# Mutational analysis of a nanobody designed against a Paenibacillus metallophosphoesterase

The target is a metallophosphoesterase from Paenibacillus.

Target sequence: MTHSLKLTVVQSFNYIASDMNGERVLLCVDSGKYYNLGAIGTVIWDHMEKPVTVGSIVQSLLDQYEVDRPSCEAEVFAFLARLSEERLIRFGV

Starting nanobody, numbered sequentially rather than by an antibody scheme: EVQLVESGGGLVQPGGSLRLSCAASGFIFEFYAMSWVRQAPGKGLEWVATIGPFGGPTDYVDSVKGRFTISRDNAKKSLYLQMNSLRAEDTAVYYCAKFKNKLIQNDDDYRGQGTLVTVSS

Predicted starting complex, target first:
């Protein structure tokens, strides 16, 4: 867990973004699939405009929302994994 | 493509033990919480156990606490369920499950084909 929190992450360039009522909708250029990130997913996405650690993302969410750390970490990891599987983000920059 | 393949089921006497395995592929396994669910004959799905990403916290349905242990091997992309002190009511098809991400509207749940555990004299 601790080593994974030190991973850096950043948005890739292979997407077209739109805003729908304050929520990001991403079009993956490679697959043509759409992803609606929702309110919290949009917050996480925007933190990745420049390289950022997973731990920093988690801490920012803990500062903004009433959630426990283990649950927050699990949701963030699942979210980032899903975006990475679609090549919308990159790790280890 | 997400794939989950369960194995290790079989016929066992009450009080016996079995170890179930689930081989995972097509996704970044270690980042996800993973679960076992089961379906007894003629009944709905019942959640059994969950283990967090990277081997984080475990949780169990009350009826199996102290008897079942969920574990994972992230290098092998594998999920396990050690079942001890088996009872007739544990008879079910057991499924390995990956639940959808709550933050993405168009994500999906996945589970494998299941493995049958029969506890009978």
């Amino acid at each position: 867990m601790t080593h994974s929190l030190k991973l850096t992450v950043v948005q890739s360039f292979n997407y077209i973004a739109s805003d729908m009522n304050g929520e990001r909708v991403l079009l993956c250029v490679d697959s043509g699939k759409y992803y609606n990130l929702g309110a919290i997913g949009t917050v996480i996405w925007d933190h990745m405009e420049k390289p950022v650690t997973v731990g920093s993302i988690v801490q920012s969410l803990l500062d903004q929302y009433e959630v426990d750390r283990p649950s927050c970490e699990a949701e963030v990891f699942a979210f980032l994994a899903r975006l990475s599987e679609e090549r919308l983000i990159r790790f280890g920059v | 493509e997400v794939q989950l393949v369960e194995s290790g089921g079989g016929l066992v006497q009450p009080g016996g033990s079995l170890r179930l395995s689930c081989a995972a592929s097509g996704f970044i396994f270690e980042f996800y919480a993973m679960s076992w669910v089961r379906q007894a004959p003629g009944k709905g799905l019942e959640w059994v156990a969950t283990i967090g990403p990277f081997g984080g916290p475990t949780d169990y349905v009350d009826s199996v606490k102290g008897r079942f242990t969920i574990s994972r091997d992230n290098a092998k992309k594998s999920l396990y369920l050690q079942m001890n002190s088996l009872r007739a009511e544990d008879t079910a098809v057991y499924y390995c499950a990956k639940f959808k991400n709550k933050l993405i509207q168009n994500d999906d749940d996945y589970r494998g084909q299941g493995t049958l555990v029969t506890v009978s004299s």

All structures and outcomes described here are computational predictions, and none has been confirmed by experiment.

## 1. Phenylalanine 31 to glutamate

Mutating phenylalanine 31 to glutamate in CDR1 is predicted to be severely damaging. In the starting design, Phe31 rests against the target's Phe77, Ala81 and Phe91, whereas the mutant cannot be placed reliably on the target. This nonpolar patch probably suits an aromatic ring and offers nothing to repay the cost of burying a carboxylate. The starting design remains the parent.

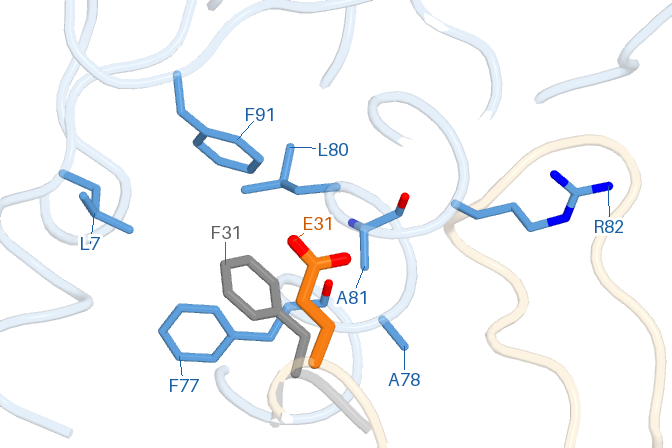
Phenylalanine 31 to glutamate, overlaid on the parent's pose, with the old side chain in gray, the new one in orange and target residues, including Phe77, Ala81 and Phe91, in blue. In every panel, a dashed line is a polar contact in that particular model; the discussion ignores those that don't recur across predictions.

## 2. Aspartate 107 to serine

Changing aspartate 107 to serine in CDR3 gives a design that ranks far below the parent. Asp107 forms a salt bridge with the target's Arg82, and with serine the binding mode becomes uncertain. A short, neutral side chain cannot replace that charge pairing, which likely explains the loss. Asp107 is retained.

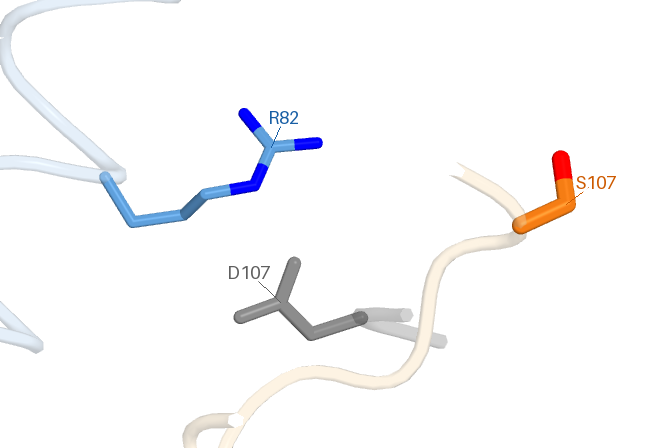
Aspartate 107 to serine, overlaid on the parent's pose beside target Arg82.

## 3. Mutations at positions 104, 106 and 107

Together, isoleucine 104 to leucine, asparagine 106 to phenylalanine and aspartate 107 to glutamate are computed to be strongly unfavorable. Within CDR3, Leu104 still meets the target's Phe79 and Arg82, and Glu107 preserves the salt bridge. Phe106 touches target Tyr35 and Arg82 but gives up the hydrogen bond to the Tyr34 backbone, and the binder's Gln105 loses its backbone pairing with target Asn36. Loosening of the loop from this strand is a plausible cause, although no single mutation can be blamed. None is kept.

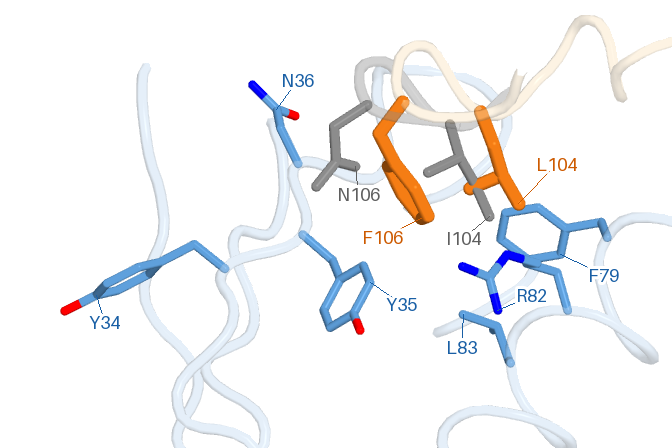
Isoleucine 104 to leucine and asparagine 106 to phenylalanine, with target Tyr34, Tyr35, Asn36, Phe79 and Arg82.

## 4. Phenylalanine 27 to asparagine

The CDR1 mutation phenylalanine 27 to asparagine is expected to hurt badly. Phe27 only grazes the target's Glu85, yet the mutant yields no dependable complex, so the contacts do not explain the result. The ring may instead support the shape of CDR1, as aromatic residues here often do in antibodies. The parent is unchanged.

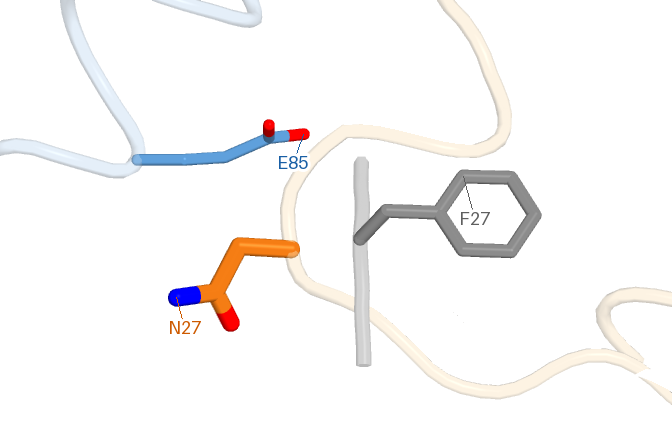
Phenylalanine 27 to asparagine, overlaid on the parent's pose near target Glu85.

## 5. Isoleucine 28 to methionine

Mutating isoleucine 28 to methionine in CDR1 is expected to enhance affinity. Met28 keeps the contacts with target Ala81 and Glu85, including the hydrogen bond from its backbone to Glu85, and also reaches Phe91. The longer, flexible side chain appears to cover more of the nonpolar patch used by the binder's Phe31. Although binder Asn106 loses its contact with target Tyr35, this design becomes the parent.

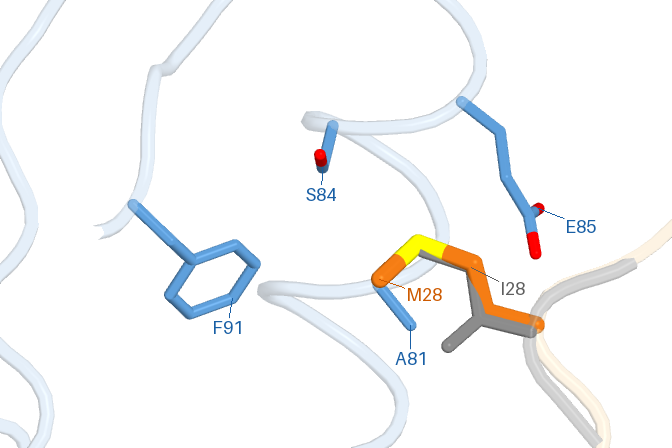
Isoleucine 28 to methionine, with target Ala81, Ser84, Glu85 and Phe91.

## 6. Proline 53 to tyrosine

With proline 53 changed to tyrosine in CDR2, the design ranks much lower. Pro53 lies against Ala74 and Phe77 on a target helix, and the tyrosine variant has no well-defined placement. A large ring may not fit there, and removing proline may also relax the loop. Pro53 stays.

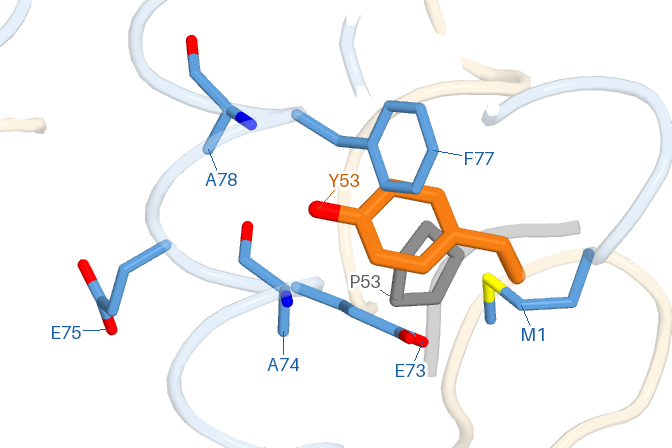
Proline 53 to tyrosine, overlaid on the parent's pose near target Met1, Ala74 and Phe77.

## 7. Mutations at positions 31, 101 and 103

The combination of phenylalanine 31 to tyrosine, asparagine 101 to isoleucine and leucine 103 to isoleucine is predicted to be highly damaging. In the parent, Phe31 occupies its nonpolar patch, while in CDR3 Asn101 hydrogen-bonds to the backbone of target Glu75 and Leu103 contacts target Ile40, Glu75 and Phe79. The variant gives no trustworthy complex. A buried hydroxyl or added β-branching could be responsible, but the effects cannot be separated, and all three mutations are dropped.

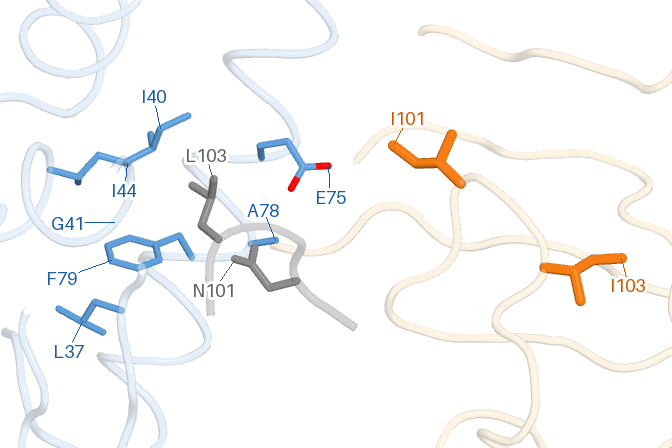
Leucine 103 to isoleucine and asparagine 101 to isoleucine, overlaid on the parent's pose with target Ile40, Glu75, Ala78 and Phe79.

## 8. Tyrosine 32 to methionine

Changing tyrosine 32 to methionine in CDR1 is expected to reduce affinity. Tyr32 spans the target's Ala78, Ala81 and Glu85 and hydrogen-bonds to both Glu85 and the backbone of Arg82. Met32 retains only the Ala78 contact. The site seems to reward a ring lying along the helix with a polar group at its tip, and Tyr32 is kept.

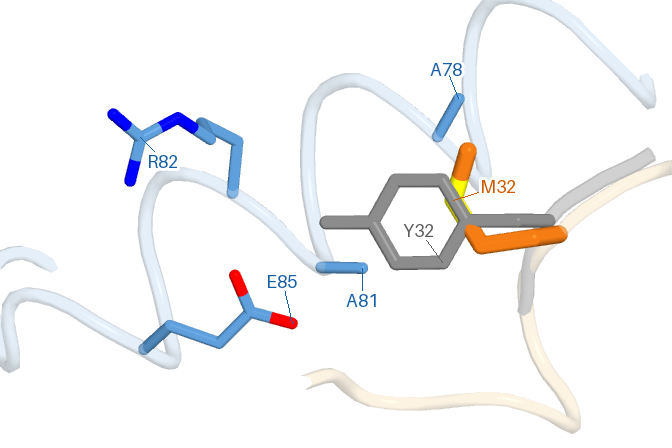
Tyrosine 32 to methionine, with target Ala78, Ala81, Arg82 and Glu85.

## 9. Asparagine 101 to threonine

The CDR3 mutation asparagine 101 to threonine is computed to be favorable. Asn101 touches target Ala78 and Phe79 and bonds to the Glu75 backbone, whereas Thr101 touches only Ala78, so its own contacts do not account for the gain. The binder's Asp107 now also lies against its salt-bridge partner Arg82, suggesting that the compact threonine lets the loop settle differently. This design becomes the parent.

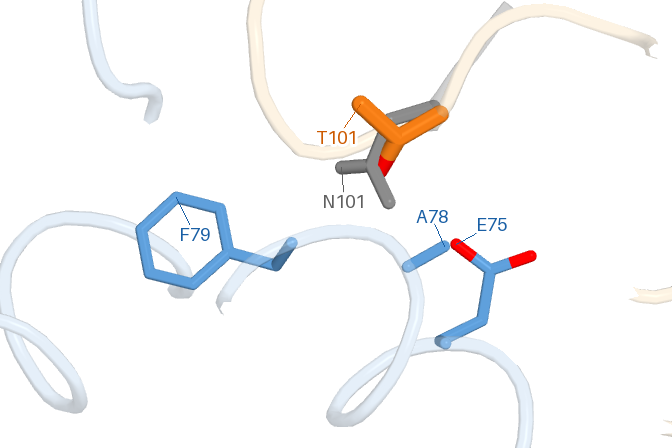
Asparagine 101 to threonine, with target Glu75, Ala78 and Phe79.

## 10. Isoleucine 104 to leucine

On its own, isoleucine 104 to leucine is predicted to be tolerated, ranking about level with the parent. Both isomers contact target Phe79 and Arg82, and leucine trades Tyr35 for Leu37. The binder's Thr101 and Lys102 gain hydrogen bonds to target Glu75, while its Gln105 fits less closely against target Asn36. These changes apparently balance, and Ile104 stays. The result hints that the loss in design 3 involves its other mutations, though the parents differ.

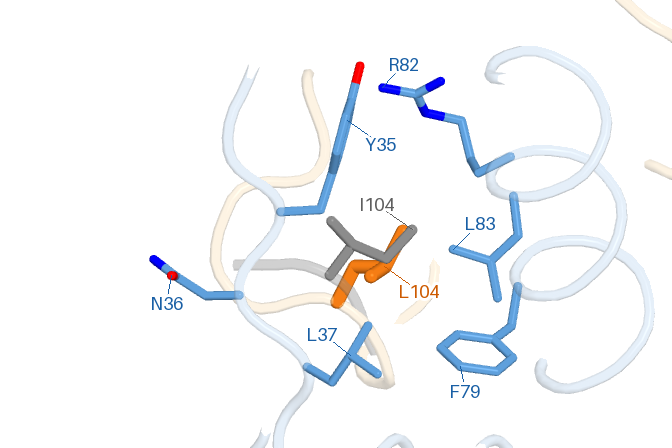
Isoleucine 104 to leucine, with target Tyr35, Leu37, Phe79 and Arg82.

## 11. Mutations at positions 100, 103 and 105

A CDR3 design combining lysine 100 to arginine, leucine 103 to phenylalanine and glutamine 105 to glutamate is predicted to be advantageous. Phe103 keeps leucine's contacts with target Ile40, Glu75 and Phe79, extends to Ile44, Leu61 and Val76, and forms a main-chain hydrogen bond with Gly38. Arg100 just brushes target Glu75, where lysine has no consistent contact. Glu105 keeps the backbone pairing with target Asn36 and touches Gly38, but loses glutamine's other Asn36 contacts and sits near the similarly charged Glu23.

Elsewhere, binder Pro57 meets target Pro70, and binder Phe99 meets Ala74 and Glu75. Fuller occupation of a hydrophobic pocket by Phe103 is a plausible explanation, but no design isolates it. All three mutations pass into the new parent.

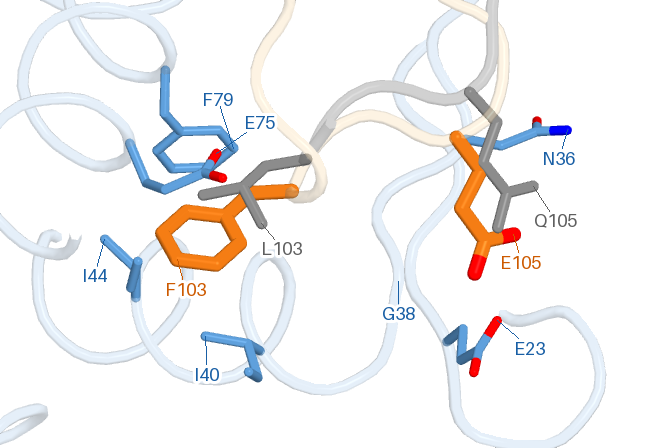
Leucine 103 to phenylalanine and glutamine 105 to glutamate, with target Glu23, Asn36, Gly38, Ile40, Ile44 and Phe79.

## 12. Phenylalanine 31 to glutamate in the current parent

Introduced into this parent, phenylalanine 31 to glutamate again ranks far lower. As in design 1, removing the ring that meets target Phe77, Ala81 and Phe91 leaves no reliable binding mode. The broader CDR3 interface apparently cannot compensate for a charge at this patch, so Phe31 remains.

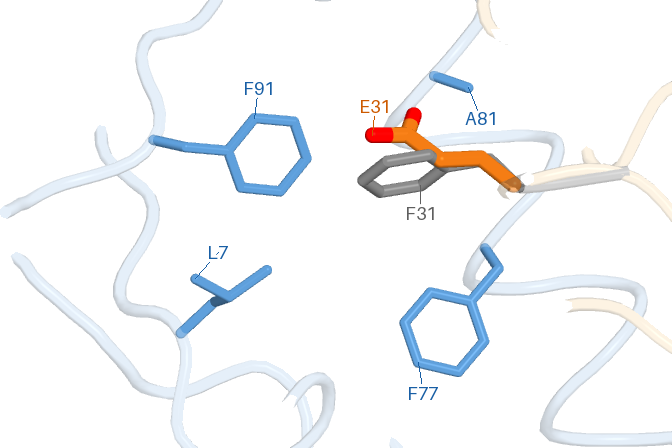
Phenylalanine 31 to glutamate, overlaid on the parent's pose with target Leu7, Phe77, Ala81 and Phe91.

## 13. Mutations at positions 28, 104 and 106

Methionine 28 to leucine, isoleucine 104 to phenylalanine and asparagine 106 to glycine are jointly expected to reduce affinity sharply. Leu28 no longer reaches target Ser84 or Phe91. Gly106 forfeits asparagine's hydrogen bonds to the backbone of target Tyr34 and Asn36 and makes no lasting contact. Phe104 adds target Leu37 and Leu83, but the binder's Phe103 loses Leu61, Glu105 loses Gly38 and Pro57 loses Pro70. Any of the mutations could contribute, and none is carried forward.

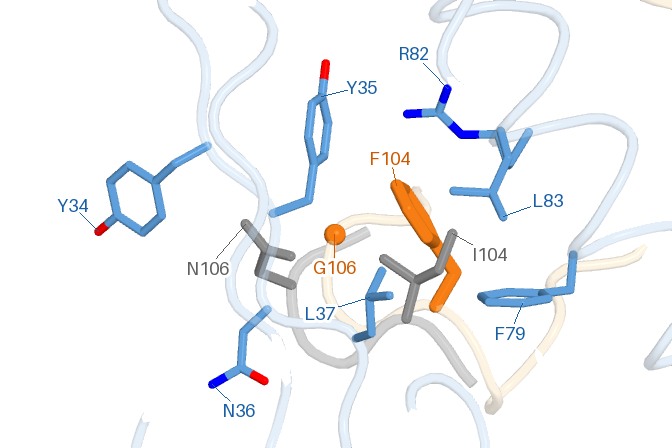
Isoleucine 104 to phenylalanine and asparagine 106 to glycine, with target Tyr34, Tyr35, Asn36, Leu37, Phe79 and Leu83.

## 14. Isoleucine 104 to phenylalanine

Isoleucine 104 to phenylalanine alone is computed to be strongly unfavorable. The ring keeps target Phe79 and Arg82 and exchanges Tyr35 for Leu37 and Leu83. In CDR2, however, Phe54 loses target Met1 and Pro57 loses target Pro70. The extra bulk may shift the whole nanobody, outweighing both the new contacts and the separation of binder Lys98 from the positively charged target Arg82. This mutation could suffice to explain design 13, and it is discarded.

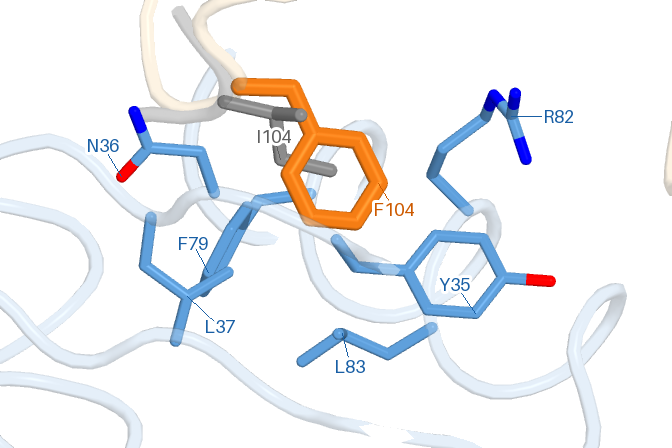
Isoleucine 104 to phenylalanine, with target Tyr35, Leu37, Phe79, Arg82 and Leu83.

## 15. Mutations at positions 32, 33 and 106

Combining tyrosine 32 to methionine, alanine 33 to methionine and asparagine 106 to methionine is expected to hurt greatly. The modelled complex is too uncertain to assign contacts. The mutations remove the hydrogen-bonding side chains of Tyr32 and Asn106 and enlarge Ala33, which only skims target Ala74. Met32 is already unfavorable in design 8, but the share of the other two is unknown. The parent stands.

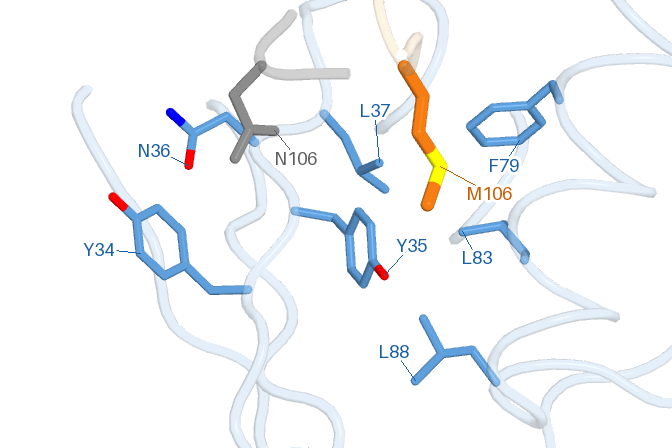
Asparagine 106 to methionine, overlaid on the parent's pose near target Tyr34, Tyr35 and Asn36.

## 16. Mutations at positions 56, 57 and 106

The design with glycine 56 to lysine, proline 57 to isoleucine and asparagine 106 to leucine ranks far below the parent. In the parent's CDR2, Gly56 makes marginal contact with target Met1 and Pro57 rests on target Pro70, while the variant has no credible docked position. Leucine cannot reproduce the side-chain hydrogen bonds of Asn106 to the target strand, and replacing glycine and proline may reshape CDR2. These causes cannot be distinguished, and the mutations are not adopted.

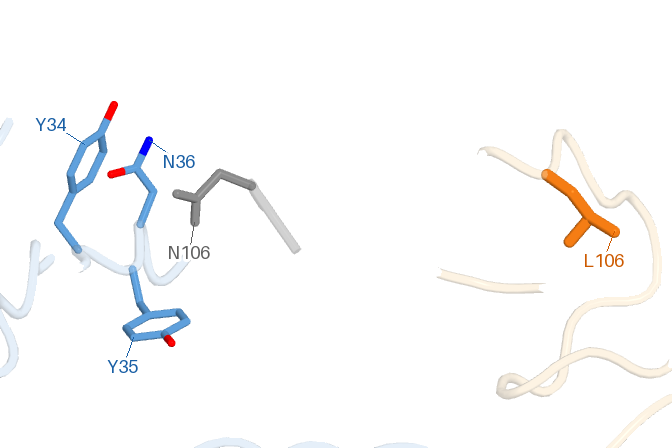
Asparagine 106 to leucine, overlaid on the parent's pose with target Tyr34, Tyr35 and Asn36.

## Final design

Design 11 is the best overall. It carries Met28, Arg100, Thr101, Phe103 and Glu105, ranks far above the starting nanobody and has a confidently predicted interface.

Final sequence: EVQLVESGGGLVQPGGSLRLSCAASGFMFEFYAMSWVRQAPGKGLEWVATIGPFGGPTDYVDSVKGRFTISRDNAKKSLYLQMNSLRAEDTAVYYCAKFRTKFIENDDDYRGQGTLVTVSS

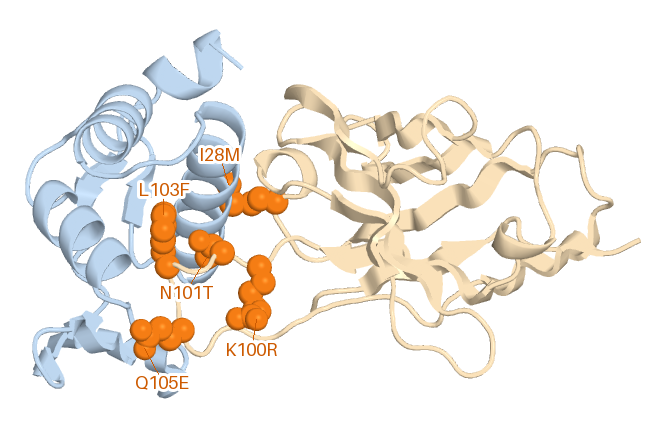
The final complex, with the target in pale blue, the nanobody in pale orange and side chains that differ from the start as orange spheres.

## What the predictions favor for this target

The predictions favor a binder that covers the target helix from Ala74 to Glu85 and pairs with the strand from Tyr34 to Asn36. In CDR1, this means a nonpolar aromatic at 31 against target Phe77, Ala81 and Phe91, a long, flexible hydrophobic residue at 28, and tyrosine at 32 for both packing and hydrogen bonding. In CDR2, compact Pro53 fits against the helix, with Phe54 and Pro57 extending the contact surface.

In CDR3, the preferred pattern is a small polar threonine at 101, isoleucine or leucine at 104, and an acidic residue at 107 facing target Arg82. Phenylalanine at 103, in the target pocket lined by Ile40, Ile44, Leu61 and Val76, and asparagine at 106, bonded to the strand backbone, also appear favored, although the evidence for both comes only from combined mutations.

The changes to avoid in the binder are a negative charge at 31, loss of the charge at 107, methionine at 32, and large aromatics at 53 or 104. Phe27 is also best preserved despite its minimal contact, probably because it supports the loop that presents the CDR1 side chains.